Substitutions in an antibody Fv modelled against a DUF465 domain-containing protein

The target was a DUF465 domain-containing protein from Acidobacteriota, with the sequence: MDLVDVTQRLVGLRQEIRDLQDMNSQYQDRDSHSQTDKSSLEQRRLRLVQIKDELADMKRRQARHWKG

Starting Fv (heavy chain H: and light chain L:, each numbered sequentially; unprefixed residues are the target's): VH: QVQLQQSGPEDVKPGASVKISCKASGYSSGYGSFQINWVKQSPGKGLEWLAHIYFSGLTLYNPSLKSRATLTVDKSSSTVYLELRSLTSEDSSVYYCARPGPDYVAGALAYWGQGTTVTVSS VL: DIVMTQTPSSLPVSLGDQASISCRSSQSLSDSSGYNLLEWYLQKPGQSPKLLIYKASNRASGVPDRFSGSGSGTDFTLKISRVEAEDLGIYYCFQSMSSPRTFGAGTKLELK

Computed backbone of the complex, before any changes:
């Protein structure tokens, strides 16, 4: 994975975070939640954790390249 | 060099389901980097955003679909599928897939498929 | 849903005219970084839509510099400095700030 690929992946992941956060905000603004709504919230939470892990991994790979 | 190739036209009866494919070739990247959007255009009408899917599997749907749609992704073939169920004549439209360019925001859809015409006739 | 209101619905022009198309959103399209998540598309007859402008004011690759976008928040404008025959078609604004993503109803640029 070169620097261009990492940059493109970061852009996509940041946009996915924005979409997830928007949906979580819409969830919080509702007065009541269906079981489907609650299940979807949990799936979005799990995805946010996965994204945070990927961003951390990318940061570590970037630091390795700068040491060389 | 990115190309989005959609499956061919569908002529179906009310109540049926269709599954439209959108295959990305050329510049495709892995997990979480790109999304595929689906856009509907009814004859003589404007554009309606229907849904999008990231290659992670995260999907967001326009409520206008009334839970009649499912998006899936096959990462190995870089293909996204839109399944529409319980079709009515109001679903007769051209369906486009589209995705962002590499340096663009997610809403800046630089690449579009050729469109798939769905005709629902009784 | 963010409602996108385009005016005018039809814009008759002569070739070489300046053209101006307005798009207003029911909510701000400014993100936390200050970018406006507003795009402009052109759809020519029988073709897929084409991206013209992203983030309100940035031209997409290959788009002539006679196209310019401006505005912020809720008010946006697309301008064409000298209309050419290839510019005729329907223009759509689009927001990706909030789900569902939404298009304006379109503005038909047509010969007088």
């Amino acid at each position: 994975m070169d620097l261009v690929d990492v940059t493109q992946r970061l852009v996509g992941l940041r946009q996915e975070i924005r979409d997830l956060q928007d949906m979580n905000s819409q969830y919080q603004d509702r007065d009541s939640h269906s079981q489907t709504d609650k299940s979807s919230l949990e799936q979005r939470r799990l995805r946010l954790v996965q994204i945070k892990d990927e961003l951390a991994d990318m940061k570590r790979r970037q630091a390795r390249h700068w040491k060389g | 060099q990115v190309q989005l190739q959609q499956s061919g036209p569908e002529d179906v009866k009310p109540g049926a389901s269709v599954k439209i494919s959108c295959k990305a070739s050329g510049y495709s990247s892995g997990y979480g980097s790109f999304q595929i959007n689906w856009v509907k255009q009814s004859p003589g009408k404007g554009l309606e955003w229907l849904a999008h899917i990231y290659f992670s599997g995260l999907t967001l749907y326009n409520p206008s679909l009334k839970s009649r749609a499912t998006l899936t992704v096959d990462k190995s073939s870089s293909t996204v599928y839109l399944e529409l169920r319980s079709l009515t004549s109001e679903d007769s439209s051209v369906y486009y897939c589209a995705r962002p360019g590499p340096d663009y925001v997610a809403g800046a859809l630089a690449y579009w498929g050729q469109g798939t015409t769905v005709t629902v006739s009784s | 849903d963010i409602v996108m209101t385009q005016t005018p619905s039809s814009l008759p022009v002569s070739l070489g005219d300046q053209a101006s198309i307005s798009c207003r959103s029911s909510q701000s399209l400014s993100d936390s970084s200050g970018y406006n998540l507003l795009e402009w598309y052109l759809q020519k007859p029988g073709q897929s839509p084409k991206l013209l402008i992203y983030k309100a004011s940035n031209r997409a690759s290959g788009v002539p510099d006679r196209f310019s976008g401006s505005g912020s928040g809720t008010d946006f404008t697309l301008k064409i400095s000298r209309v050419e025959a290839e510019d005729l078609g329907i223009y759509y604004c689009f927001q990706s700030m909030s789900s569902p993503r939404t298009f304006g109803a379109g503005t038909k640029l047509e010969l007088k």

All structures and outcomes were computed, so each verdict reflects a prediction and not an assay.

Trial 1 combined H:S33T and H:Y54R. In CDR-H1, H:Ser33 grazed Gln8, Arg9 and Gly12. In CDR-H2, H:Tyr54 lay against Glu16 and Asp19 and hydrogen-bonded to Asp19 and the backbone of Gln15 and Glu16. When the pair was introduced into the starting design, predicted binding declined. No reliable pose emerged. Losing the well-connected tyrosine was the likelier cause, although neither substitution was tested alone.

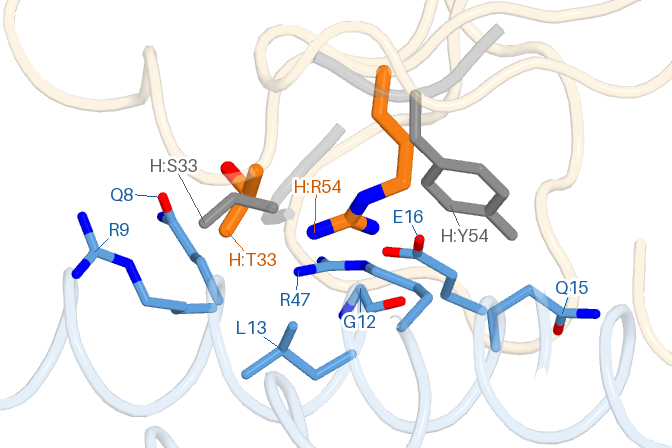
H:Y54R and H:S33T overlaid on the earlier pose near Gly12, Gln15 and Glu16, with old side chains gray, new ones orange and target residues blue. The close-ups each come from a single predicted structure, whose polar contacts are dashed; only those that persist from model to model count as bonds in the text.

Trial 2 combined L:D31I and L:S98A. L:Asp31, in CDR-L1, brushed Arg18, while L:Ser98, in CDR-L3, hydrogen-bonded to Asp22 and Gln26. The pair seemed unfavorable to predicted binding. The complex could not be modelled with confidence, but removing a carboxylate near an arginine and a hydrogen-bonding hydroxyl could each have been costly.

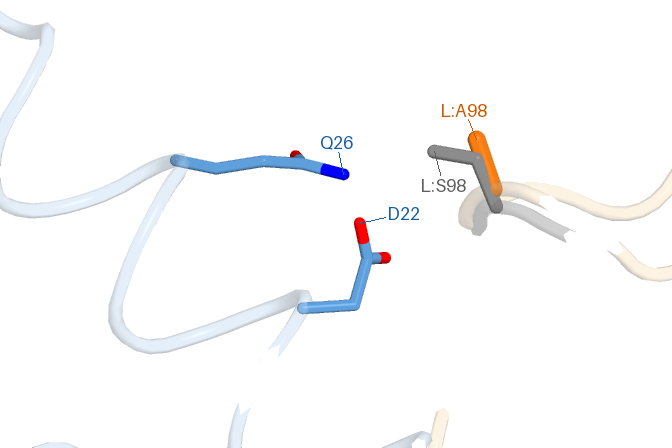
L:S98A overlaid on the earlier pose, with Asp22 and Gln26.

Trial 3 combined H:H52R and L:S30T. H:His52, in CDR-H2, only just reached Asp19, and L:Ser30, in CDR-L1, had no stable target contact. Predicted binding improved, and this variant became the running best. H:Arg52 formed a salt bridge with Asp19, whereas L:Thr30 made no lasting contact. The longer, positively charged side chain plausibly explained the gain, though it was not isolated. The gain came despite the loss of hydrogen bonds from L:Ser98 to Asp22 and Gln26 and from H:Tyr54 to the Glu16 backbone.

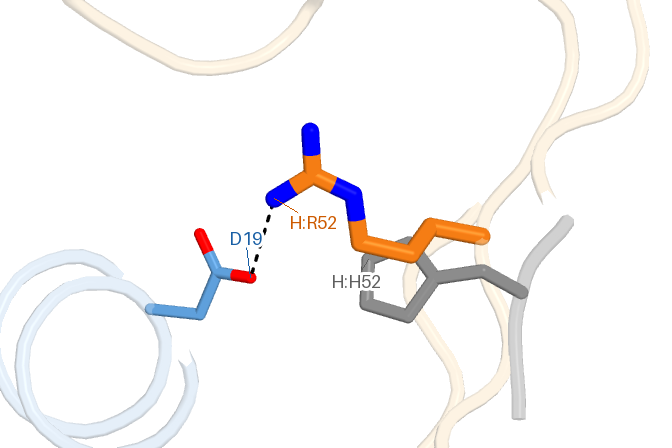
H:H52R beside Asp19.

Trial 4 combined H:S29N and H:Y54S. H:Ser29, in CDR-H1, lightly touched Asp5 and Gln8. H:Tyr54 rested on Gln15, Glu16 and Asp19, hydrogen-bonding to Asp19 and the Gln15 backbone. The predicted consequence for complex formation was a large loss. No dependable pose was obtained. Serine retained a hydroxyl but probably lacked the reach and packing surface that the tyrosine ring had supplied.

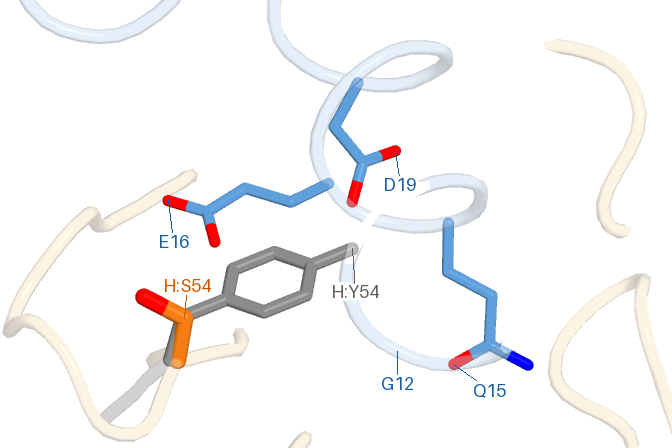
H:Y54S overlaid on the earlier pose, with Gly12, Gln15, Glu16 and Asp19.

Trial 5 made H:S56E alone. H:Ser56, in CDR-H2, hydrogen-bonded to Glu16 and lay against Arg47. With this substitution in the running best, predicted binding declined. H:Glu56 still touched Arg47 but made no bond to Glu16. H:Tyr54 regained its bond to the Glu16 backbone, while H:Gln35 and the H:Tyr104 backbone lost theirs to Gln15. Replacing a hydrogen-bond donor with a carboxylate probably suited the acidic Glu16 poorly.

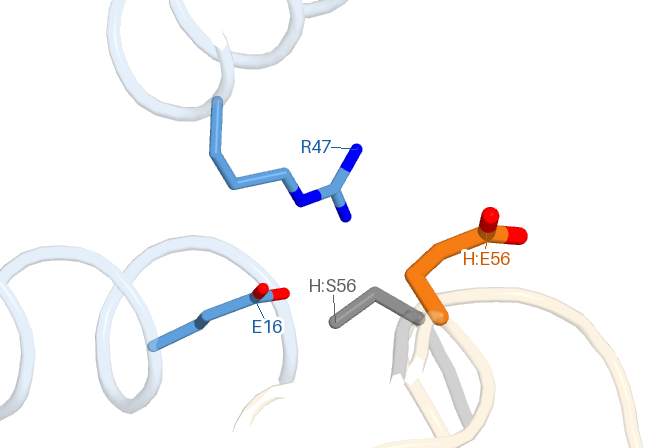
H:S56E with Glu16 and Arg47.

Trial 6 paired H:Y31N with H:S56E. H:Tyr31, in CDR-H1, leaned on Arg9, and H:Ser56 contacted Glu16 and Arg47. The combination appeared unfavorable to modelled binding. H:Asn31 merely grazed Asp5, and H:Ser33 settled against Arg9. H:Glu56 again kept only the Arg47 contact, and the H:Tyr104 bond to Gln15 disappeared, although H:Tyr54 recovered its bond to the Glu16 backbone. The glutamate could have accounted for the decline by itself.

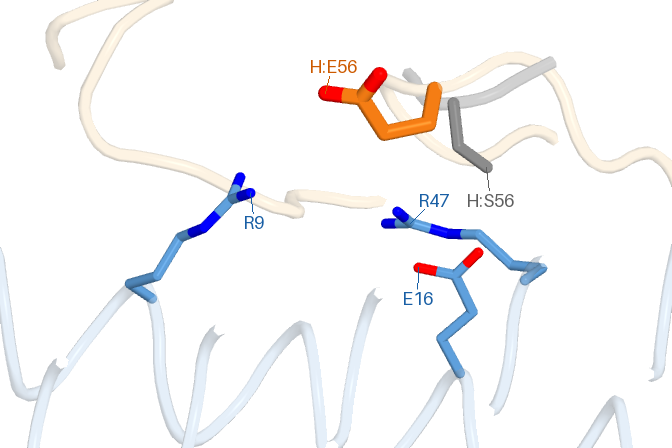
H:S56E with Arg9, Glu16 and Arg47.

Trial 7 paired H:S56E with H:L58M. Close to H:Ser56 and its bond to Glu16, H:Leu58 of CDR-H2 packed against Glu16 and Leu20. Predicted binding worsened. H:Met58 retained only Leu20, and H:Gln35 and H:Tyr104 lost their bonds to Gln15. H:Glu56 formed a salt bridge with Arg47 but also sat near Glu16, suggesting that the new ion pair did not make up for charge repulsion and lost hydrogen bonds.

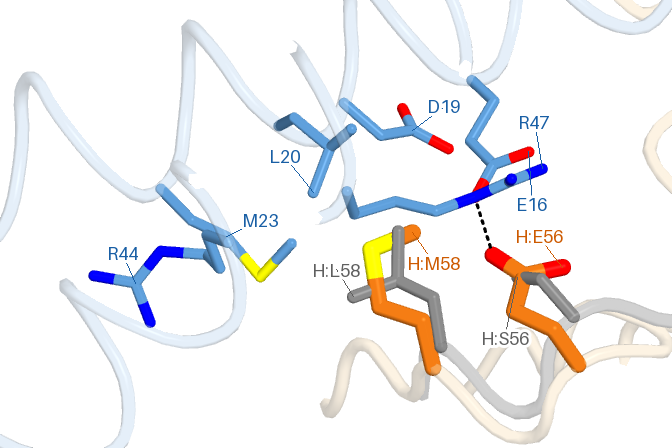
H:L58M and H:S56E with Glu16, Leu20, Met23 and Arg47.

Trial 8 paired H:S56E with H:L60F. H:Ser56 spanned Glu16 and Arg47, and H:Leu60, further along CDR-H2, rested on Asp19 and Met23. The computed effect on complex formation was a large loss. The pose was too uncertain to interpret. The drop exceeded that with the glutamate alone, so the bulkier phenylalanine may have been hard to accommodate in this combination.

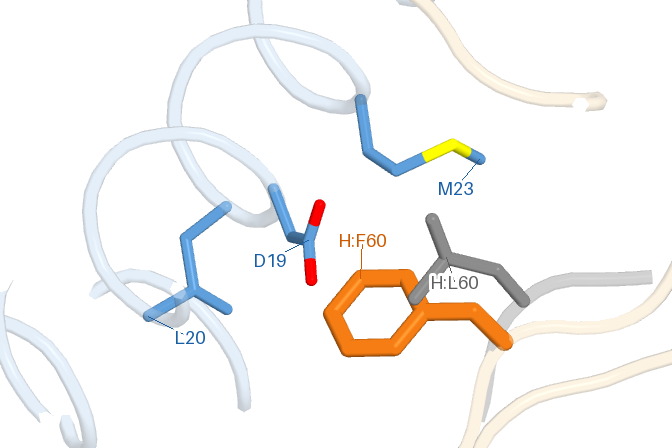
H:L60F with Asp19, Leu20 and Met23.

Trial 9 paired H:G32S with H:S56E. H:Gly32, in CDR-H1, skimmed Gln8, Arg9 and Gly12, while H:Ser56 held its contacts with Glu16 and Arg47. When both substitutions entered the running best, predicted binding declined. H:Ser32 packed against Gln8. H:Glu56 formed a salt bridge with Arg9 and touched Arg47, yet remained close to Glu16, and the H:Tyr104 bond to Gln15 was lost. Pairing with a different arginine apparently did not offset the acidic neighbor either.

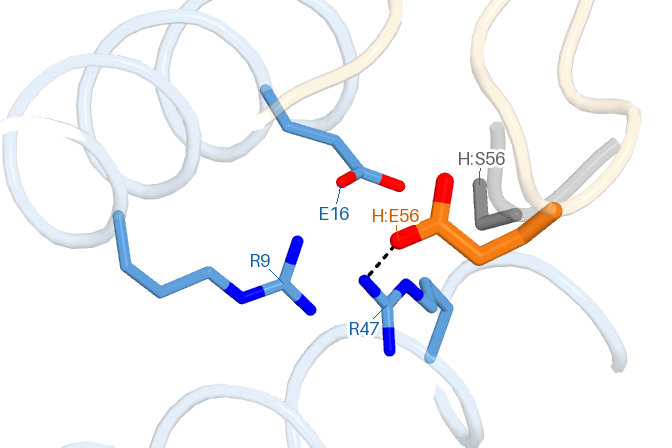
H:S56E among Arg9, Glu16 and Arg47.

Trial 10 made H:P100I. H:Pro100, in CDR-H3, had only marginal contact with Gln15. The substitution seemed inconsequential for predicted binding and was not kept. H:Ile100 packed against Val11, and contacts appeared between H:Ser33 and Arg9 and between H:Leu58 and Met23. The extra packing brought no clear benefit, perhaps because proline had helped to shape the loop.

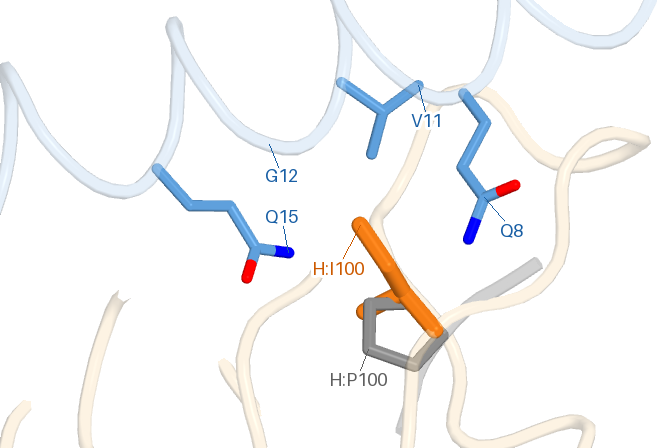
H:P100I with Gln8, Val11, Gly12 and Gln15, the old binder overlaid on the new pose.

Trial 11 combined H:S29R and H:Y54H. H:Ser29 brushed Asp5 and Gln8, and H:Tyr54 packed and hydrogen-bonded along Gln15, Glu16 and Asp19. Predicted binding worsened sharply. No trustworthy pose was found. Histidine, though aromatic and polar, was shorter than tyrosine and probably could not reproduce its interactions. A contribution from H:Arg29 could not be excluded.

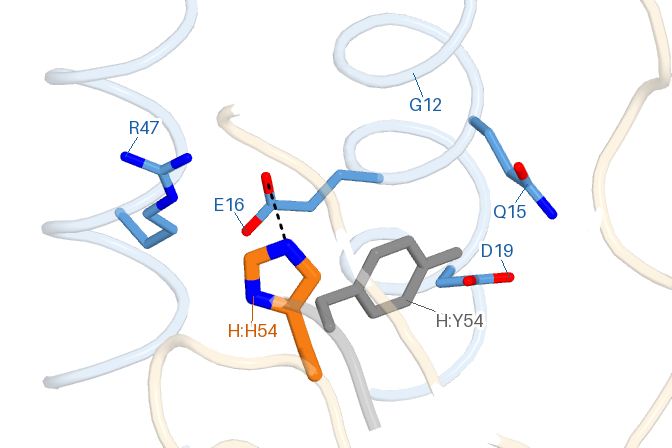
H:Y54H with Gln15, Glu16 and Asp19.

Trial 12 combined H:L58H and L:S99R. H:Leu58 lay against Glu16 and Leu20, and the backbone of L:Ser99, in CDR-L3, hydrogen-bonded to Asp22 and Gln26. The predicted result for the complex was a large loss. The model gave no reliable placement. A polar ring may have suited Leu20 poorly, or the long arginine may have displaced the light-chain backbone from its partners.

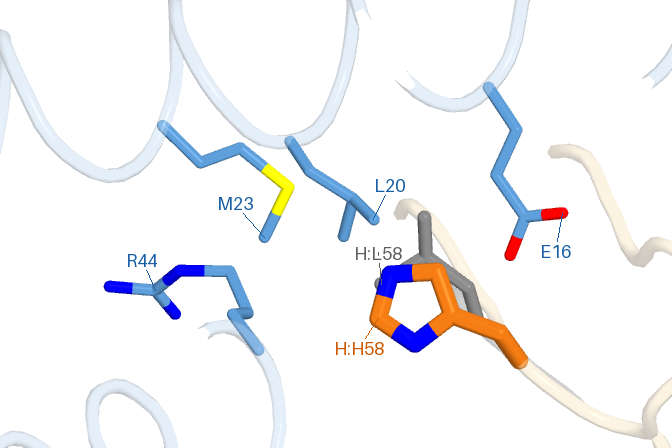
H:L58H with Glu16, Leu20, Met23 and Arg44.

Trial 13 made H:Y31N alone, replacing the ring that rested on Arg9. With this substitution in the running best, predicted binding held steady, and it was not retained. H:Asn31 lightly touched Asp5, Gln8 and Arg9, while H:Ser33 took up packing against Arg9. The ring thus seemed dispensable, which pointed to H:S56E as the liability in trial 6.

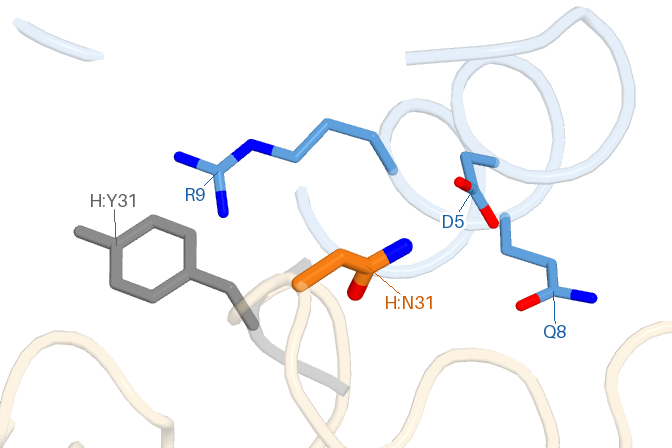
H:Y31N with Asp5, Gln8 and Arg9.

Trial 14 combined H:L58M and H:L60F. H:Leu58 contacted Glu16 and Leu20, and H:Leu60 contacted Asp19 and Met23. The pair appeared favorable to predicted binding, and the variant became the running best. H:Met58 shifted to Arg47, H:Phe60 covered Leu20 as well as Asp19 and Met23, and L:Ser98 regained its hydrogen bond to Asp22. The flexible methionine may have made room for the ring on this hydrophobic patch. Each substitution had fared poorly alongside H:S56E and neither was tested alone, so the credit belonged to the pair.

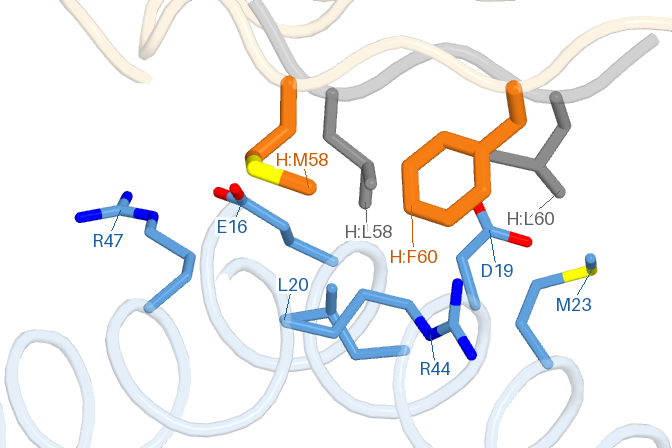
H:L58M and H:L60F with Glu16, Asp19, Leu20, Met23 and Arg47.

Trial 15 made L:S96N. L:Ser96, in CDR-L3, had no persistent contact with the target. Computed binding improved, and the substitution was carried into the running best. L:Asn96 made no persistent contact either, so contacts did not explain the gain; an effect on loop conformation was one possibility.

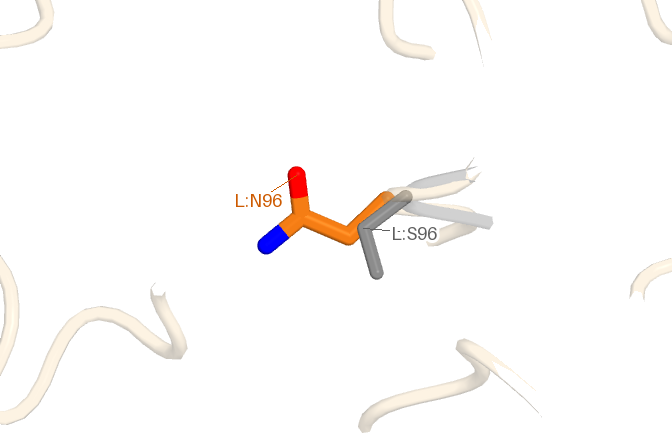
L:S96N, with no target residue near enough to be drawn.

Trial 16 combined H:S56E and L:Y35N. H:Ser56 still bonded to Glu16 and touched Arg47, whereas L:Tyr35, in CDR-L1, had no stable target contact. The predicted consequence for complex formation was a loss. L:Asn35 did not engage the target, and H:Glu56 formed salt bridges with Arg9 and Arg47 while staying near Glu16. L:Ser98 lost its bonds to Asp22 and Gln26, and L:Arg101 came close to the like-charged Arg18. The result again fitted an unfavorable carboxylate beside Glu16, though the light-chain substitution may have contributed.

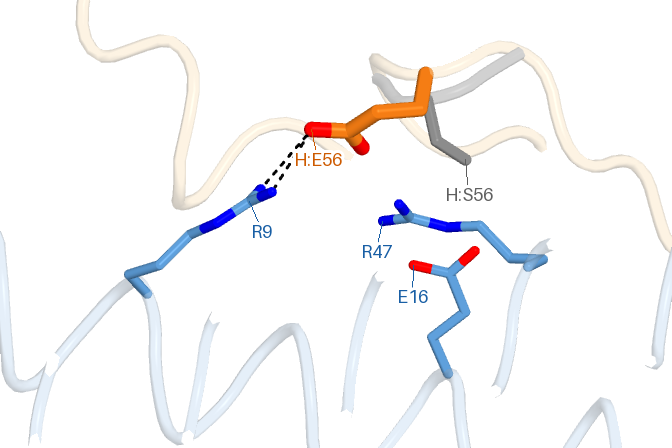
H:S56E with the target's Arg9, Glu16 and Arg47.

Trial 17 made H:P100I in the updated background, where H:Pro100 still grazed Gln15. When it was introduced into the running best, predicted binding declined. H:Ile100 only skimmed Val11, Gly12 and Gln15, and L:Ser98 lost its bonds to Asp22 and Gln26. Without the Val11 packing of trial 10, there may have been nothing to offset the loss of proline.

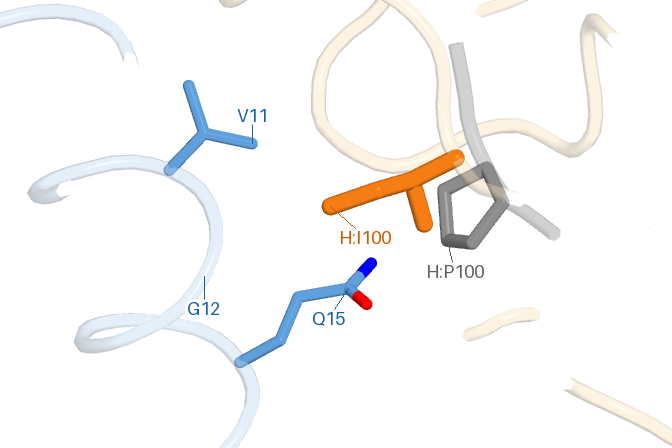
H:P100I with Val11, Gly12 and Gln15.

Trial 18 made H:Q35A. H:Gln35, in CDR-H1, hydrogen-bonded to Gln15. The substitution seemed to matter little for predicted binding and was not kept. H:Ala35 had no lasting target contact, but H:Phe34 came to rest on Gln8, Val11 and Gly12, which may have compensated for the missing bond.

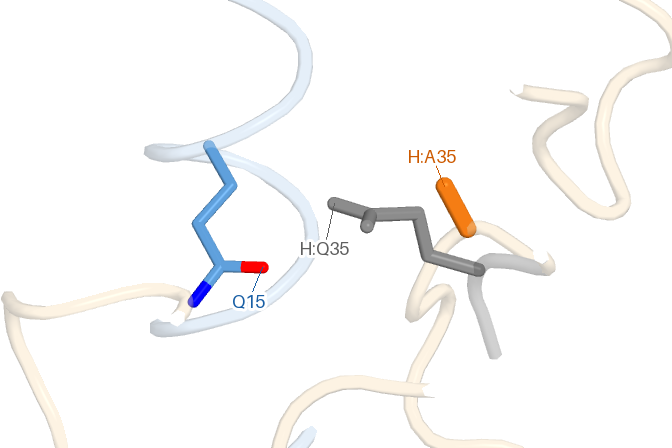
H:Q35A beside Gln15.

The best design overall was that of trial 15, carrying H:H52R, H:L58M, H:L60F, L:S30T and L:S96N. Its predicted binding was far better than that of the starting design, and its interface was modelled with confidence.

Its sequence was: VH: QVQLQQSGPEDVKPGASVKISCKASGYSSGYGSFQINWVKQSPGKGLEWLARIYFSGMTFYNPSLKSRATLTVDKSSSTVYLELRSLTSEDSSVYYCARPGPDYVAGALAYWGQGTTVTVSS VL: DIVMTQTPSSLPVSLGDQASISCRSSQSLTDSSGYNLLEWYLQKPGQSPKLLIYKASNRASGVPDRFSGSGSGTDFTLKISRVEAEDLGIYYCFQNMSSPRTFGAGTKLELK

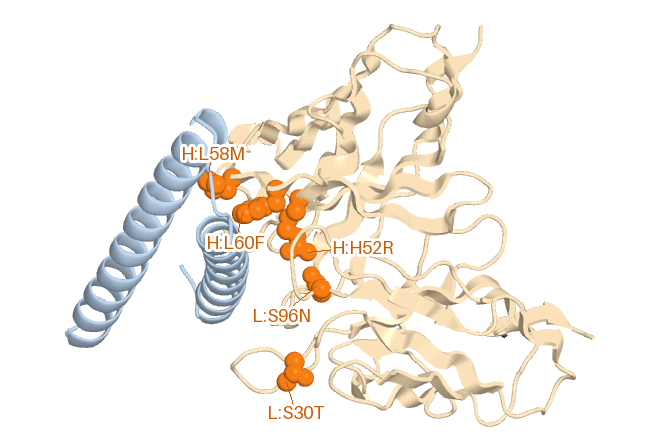
The final complex, with the target pale blue, the binder pale orange and side chains differing from the start as orange spheres.

The predictions favored a binder centered on the helical face from Gln15 to Gln26. Asp19 was best served by positive partners, H:Arg52 and L:Arg101, together with H:Tyr54, whose ring and hydrogen bonds spanned Gln15, Glu16 and Asp19. A small hydrogen-bond donor, H:Ser56, suited Glu16. Flexible H:Met58 against Glu16 and Arg47, paired with aromatic H:Phe60 over Leu20 and Met23, provided the preferred packing. On the light chain, acidic L:Asp31 paired with Arg18, and L:Ser98 and the L:Ser99 backbone bonded to Asp22 and Gln26. L:Asn96 was favored without a direct contact, while H:Tyr31 and H:Gln35 each appeared replaceable.

The predictions argued most clearly against glutamate at H:56, even when it reached a target arginine, and isoleucine at H:100 offered no benefit. They also discouraged replacing H:Tyr54, putting histidine at H:58, or altering L:Asp31, L:Ser98 or L:Ser99, although that evidence came only from paired substitutions.